Mutational analysis of a minibinder against a DUF3168 domain-containing protein

The target is a DUF3168 domain-containing protein from Acetobacteraceae.

Target sequence: MRRNLMVLTLLAALPAEAVANTAFCGALRQVVAAAESRFDSLPLARHAIPGSLEERRGVMQSASGQPHGVLYAVMFRHDARQQPNPVRERFAALQREIGQCLTEASTLGVTEGQGGALARWQTPYAVVGLRRADGGQELADSQIELSVASRW

Starting binder sequence: DNDDYLFIYVDPADNPATVPLFGRTVKSIKPESKDITVTQKGDTLDISFTDNDPLPPKIIVEFA

All structures and binding effects are computed rather than measured, and may be mistaken.

Round 1 tests Asp1Tyr/Arg24His/Asp53Glu, and the variant is a worse predicted binder than the starting design, which remains the current lead. Binder Asp53 originally rests against target Gly113 and hydrogen bonds to the Gln114 backbone, while the other mutated residues make little or no contact. The variant cannot be placed reliably, so the cause is unresolved.

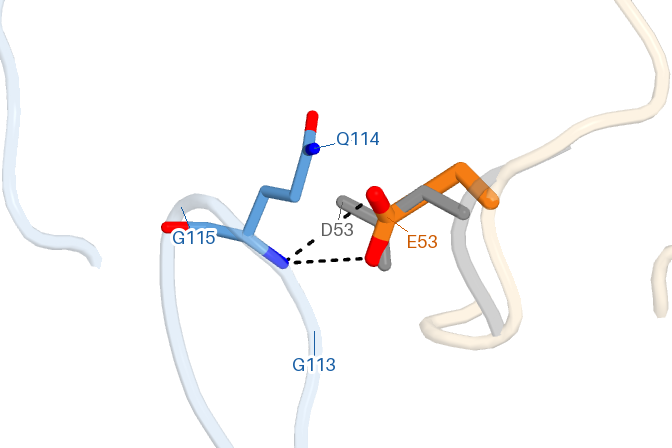
Asp53Glu beside target Gly113, Gln114 and Gly115, with the old side chain gray, the new one orange and target residues blue. In every panel, a dashed line is a polar contact in that particular model; a bond that most other predictions lack is treated as absent in the text.

When round 2 introduces Phe7Trp/Asp14Tyr/Phe22Tyr, predicted binding is weakened. In the current lead, binder Phe7 pairs its backbone with target Val59 and Gln61 and sits against Arg56, Val70 and Tyr72. Tryptophan may be too bulky here, although the variant gives no dependable structure to confirm this.

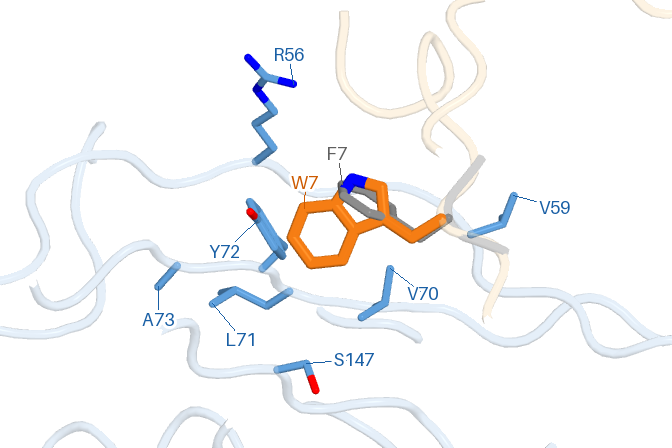
Phe7Trp overlaid on the earlier pose, near target Arg56, Val59, Val70 and Tyr72.

In round 3, Val10Ile/Asp35Lys/Leu55Val probably enhances recognition greatly, per the model, and the variant becomes the current lead. On the binder's first strand, the larger Ile10 reaches target Ala63. Binder loop residue Val55 keeps leucine's contacts with target Thr111 and Ala117 but gives up Gly113, Gly116 and Leu118, perhaps fitting more compactly. Binder position 35 makes no persistent contact either way, and no mutation can be credited alone.

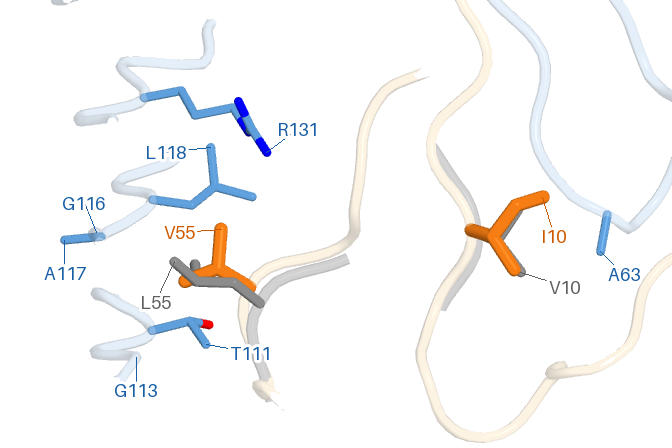
Leu55Val and Val10Ile with target Ala63, Thr111, Ala117 and Leu118.

Round 4 applies Phe22Arg/Glu32Asp/Lys35Asp/Val55Leu, giving a worse predicted binder than the current lead. Binder Asp32 preserves the salt bridge to target Arg131, and binder Arg22 stays peripheral. The restored leucine regains target Gly116 and Leu118, but binder Pro54 loses target Thr111 and binder Phe7 loses target Arg56. Broader contact at one position may come at a cost elsewhere.

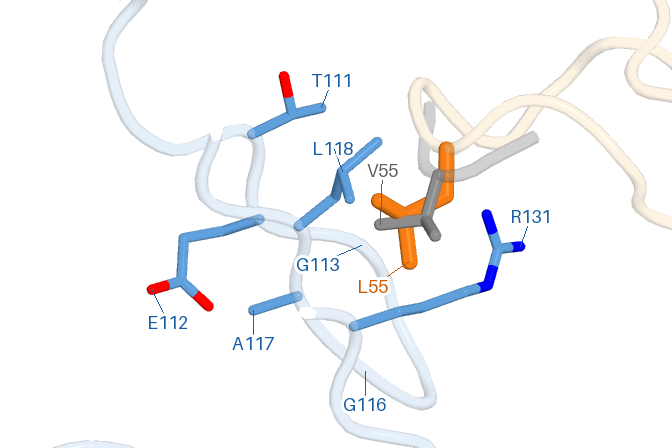
Val55Leu among target Thr111, Gly116, Ala117 and Leu118.

With Asn2Gln/Ser33Pro/Pro54Leu in round 5, predicted binding is essentially unchanged, and the current lead is kept. Binder Gln2 still touches target Arg57 but lacks asparagine's backbone hydrogen bond to Gly58, and binder Leu54 only grazes the target. New interactions, including a salt bridge from binder Asp11 to target Arg120, may offset the losses.

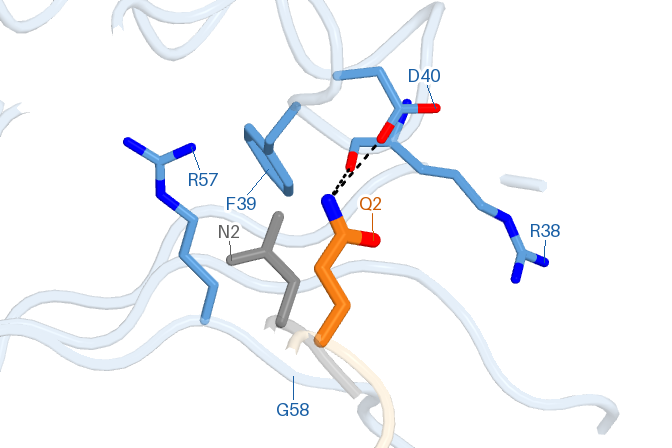
Asn2Gln near target Arg38, Arg57 and Gly58.

In round 6, the model indicates that Tyr9Phe/Glu32Asp/Val55Ala probably impairs recognition severely. In the current lead, Tyr9 lies against target Met60, Glu32 pairs with target Arg131, and Val55 meets target Thr111 and Ala117. Each mutation trims one of these side chains, which could loosen the fit, but the variant's contacts cannot be assigned.

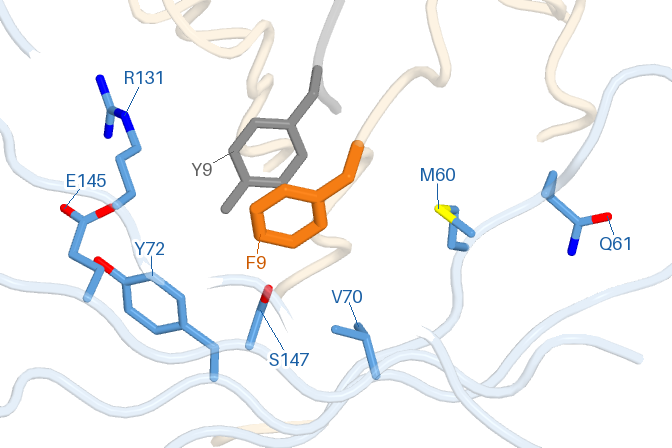
Tyr9Phe near target Met60, Tyr72, Arg131 and Glu145.

The round 7 variant, Tyr5His/Leu6Val/Ile10Thr/Lys58Arg, is expected to bind less well than the current lead. Binder Arg58 retains lysine's hydrogen bond to target Tyr72 and salt bridge to Glu145, and adds packing. However, binder His5 lacks tyrosine's hydrogen bond to target Arg56, and the smaller, polar Thr10 no longer holds target Ala63. Losses along the binder's first strand plausibly outweigh the gains.

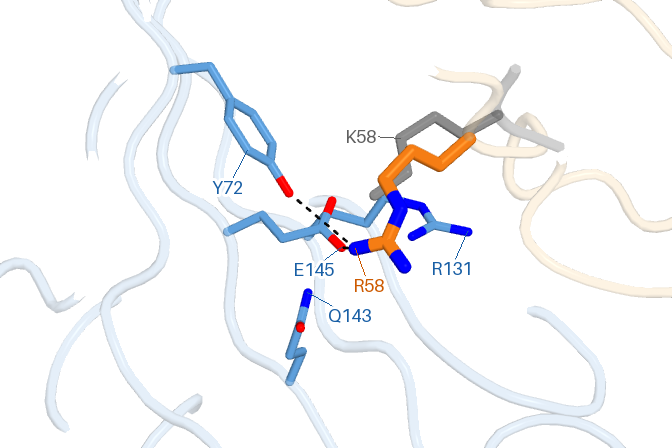
Lys58Arg with target Tyr72, Arg131 and Glu145.

When Thr44Lys/Pro57Lys/Ala64Gln is introduced in round 8, predicted binding improves, and all three mutations are carried forward. Binder positions 44 and 64 have no lasting target contact, and position 57 only brushes target Arg131 before and after. Elsewhere, binder Pro56 gains target Leu118, and binder Glu32 is no longer close to the like-charged target Glu145. The effect may be indirect, as the mutated residues' own contacts do not explain it.

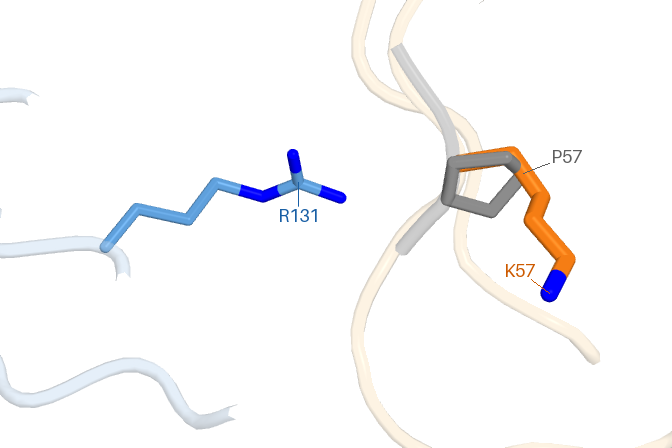
Pro57Lys beside target Arg131.

In round 9, Ile8Met/Pro54Ile/Val55Ala probably causes a large loss of recognition, according to the model. Binder Pro54 and Val55 previously cover target Thr111, Gly113 and Ala117, and the variant has no well-defined placement. Val55Ala also features in round 6, suggesting that alanine is too small for this patch, though neither round isolates it.

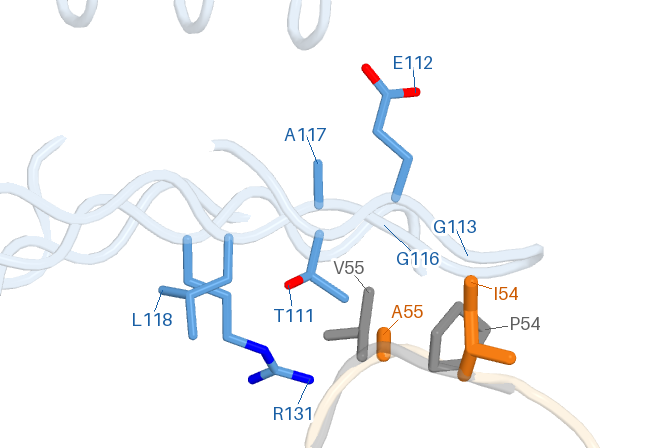
Val55Ala and Pro54Ile near target Thr111, Gly113 and Ala117.

Round 10 tests Asn2Tyr/Asp4Lys/Tyr5Trp/Phe49Leu, and the variant is a better predicted binder and becomes the current lead. Binder Asn2 has no stable contact by this stage, whereas Tyr2 hydrogen bonds to the target Arg38 backbone and lies against Arg38, Gly58, Val59 and Gly69. A ring tipped with a hydroxyl seems well suited to this glycine-rich surface. Binder Trp5 keeps the packing on target Arg56 without tyrosine's hydrogen bond to it, and binder Tyr9 extends its backbone pairing to target Ala63. Binder positions 4 and 49 stay off the interface, and individual contributions are not separated.

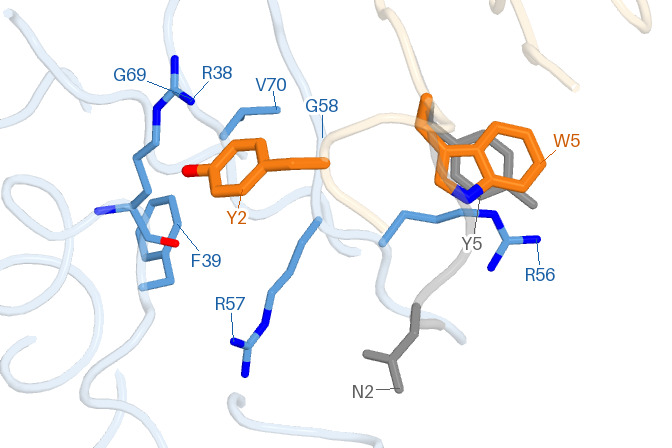
Tyr5Trp and Asn2Tyr with target Arg38, Arg56, Gly58 and Gly69.

Introducing Ile8Arg/Tyr9Phe/Glu32Gln in round 11 greatly weakens predicted binding. The mutations put a charge where binder Ile8 meets target Ala63, strip the hydroxyl from binder Tyr9, and neutralize the partner of target Arg131. Any of these could matter, and the modelled complex is too uncertain to distinguish them.

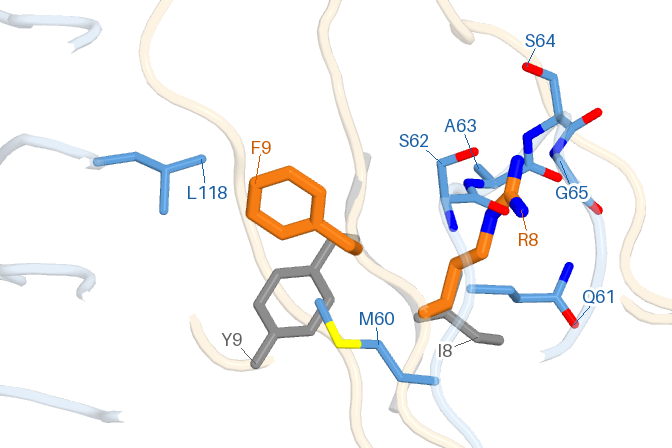
Tyr9Phe and Ile8Arg overlaid on the earlier pose, near target Met60, Gln61 and Ala63.

In round 12, Asp1Gly/Tyr9His/Thr18Val/Pro56Val probably impairs recognition sharply, per the model. Binder His9 keeps target Met60 and the backbone pairing and adds a hydrogen bond to Tyr72, but no longer leans on Arg131. Binder Val56 loses proline's contact with target Leu118, and binder Lys58 loses its hydrogen bond to target Tyr72. A smaller ring and a less rigid loop may both contribute.

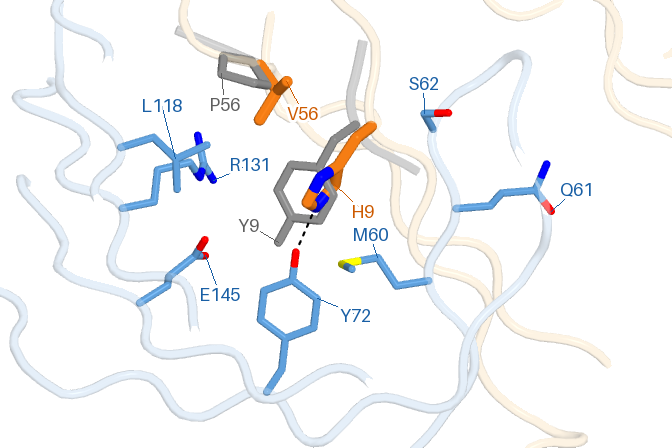
Tyr9His and Pro56Val with target Met60, Tyr72, Leu118 and Arg131.

Round 13 applies Thr18Pro/Glu32Arg/Lys34Arg, producing a far worse predicted binder than the current lead. Charge reversal at binder position 32 removes the salt bridge to target Arg131 and the contact with Leu139, while binder Arg34 engages target Glu138 as lysine does. The lost charge pair is a likely cause, although Pro18 could also distort the binder's second strand.

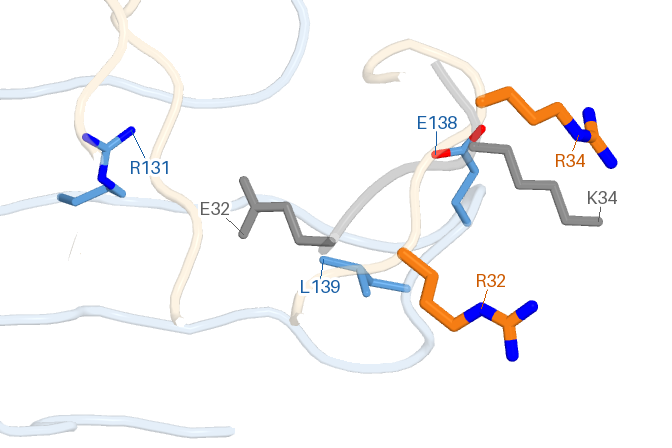
Glu32Arg and Lys34Arg near target Arg131, Glu138 and Leu139.

When round 14 introduces Tyr9Glu/Asp14His/Lys58Gln, computed binding is much weaker. Binder Glu9 forms a salt bridge to target Arg120 but forfeits the ring's packing on Met60 and Arg131. Binder His14 loses aspartate's hydrogen bond to target Ser64, and the neutral Gln58 keeps target Tyr72 without the salt bridge to Glu145. The new charge pair apparently cannot compensate.

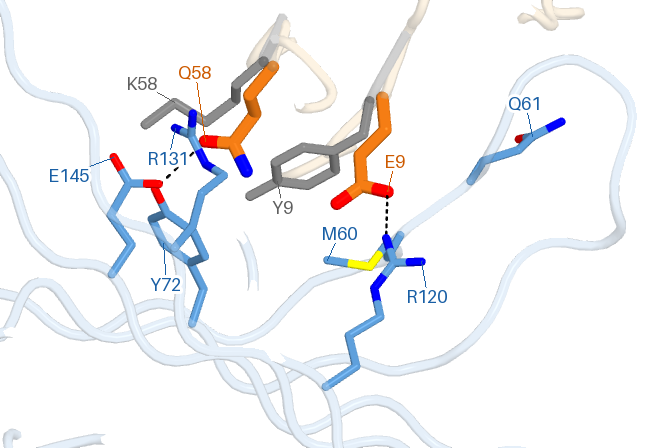
Tyr9Glu and Lys58Gln with target Met60, Tyr72, Arg120, Arg131 and Glu145.

In round 15, the model suggests that Tyr2Glu/Leu6Ile/Lys35Val/Pro56Ile probably reduces recognition greatly. The binder gives up the ring lying against target Arg38 and Gly58, the leucine over target Val59 and Gln61, and the proline beside target Leu118. Poorer packing is a reasonable inference, but no trustworthy arrangement emerges for the variant.

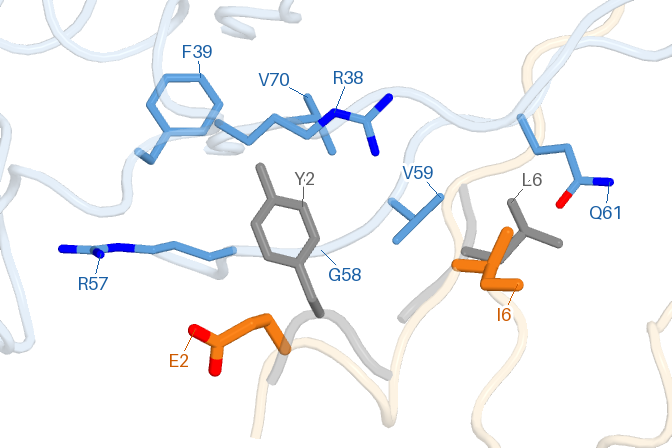
Tyr2Glu and Leu6Ile near target Arg38, Gly58, Val59 and Gln61.

The round 16 variant, Tyr9Asn/Lys35Gln/Asp53Glu, is a worse predicted binder than the current lead. Binder Glu53 preserves the hydrogen bonds to the backbone of target Gln114 and Gly115. Binder Asn9 stays paired with target Gln61 but loses Met60, Ala63 and Arg131, and its neighbors Leu6, Ile8 and Ile10 also lose packing. This suggests that the tyrosine helps seat the whole strand.

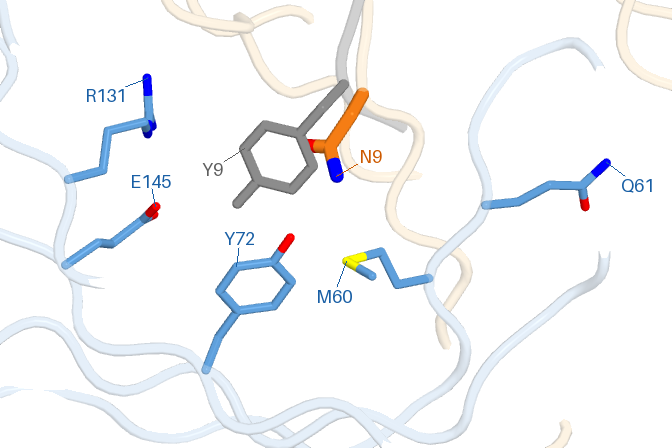
Tyr9Asn near target Met60, Gln61 and Arg131.

The best design is the round 10 variant, which combines the mutations of rounds 3, 8 and 10. Its interface is modelled with confidence, and it is predicted to bind far better than the starting design.

Final binder sequence: DYDKWLFIYIDPADNPATVPLFGRTVKSIKPESKKITVTQKGDKLDISLTDNDPVPKKIIVEFQ

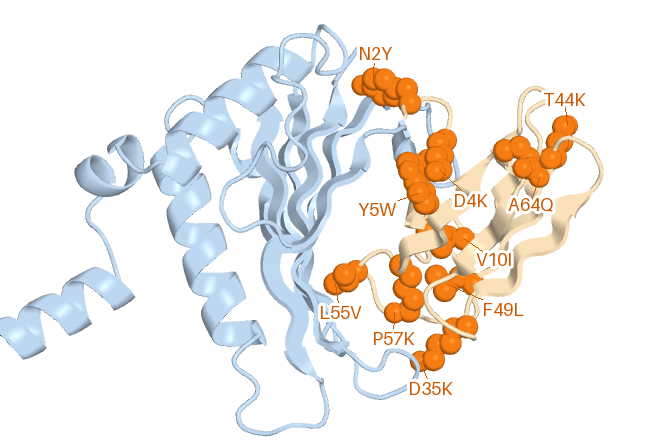
The final complex, with the target pale blue, the binder pale orange and side chains that differ from the start as orange spheres.

The predictions favor a binder strand that pairs with the target backbone at Val59, Gln61 and Ala63. Along it, aromatic Trp5, Phe7 and Tyr9 cover target Arg56, Met60, Val70, Tyr72 and Arg131, while aliphatic Leu6, Ile8 and Ile10 lie on the paired segment. Binder Tyr2 extends this surface to target Arg38. The favored charges are an acid at binder position 32 for target Arg131 and a base at binder position 58 for target Glu145. In the binder loop at positions 53 to 56, aspartate, proline, valine and proline suit the target stretch from Thr111 to Leu118.

Because mutations always come in groups, preferences at single positions remain inferences. With that limit, the predictions favor keeping binder Tyr9 and Glu32, since every variant replacing either fares worse. They also argue against enlarging binder Phe7, shrinking Val55 to alanine, replacing Pro56, neutralizing Lys58, or putting charged or small polar side chains at positions 2, 8 and 10.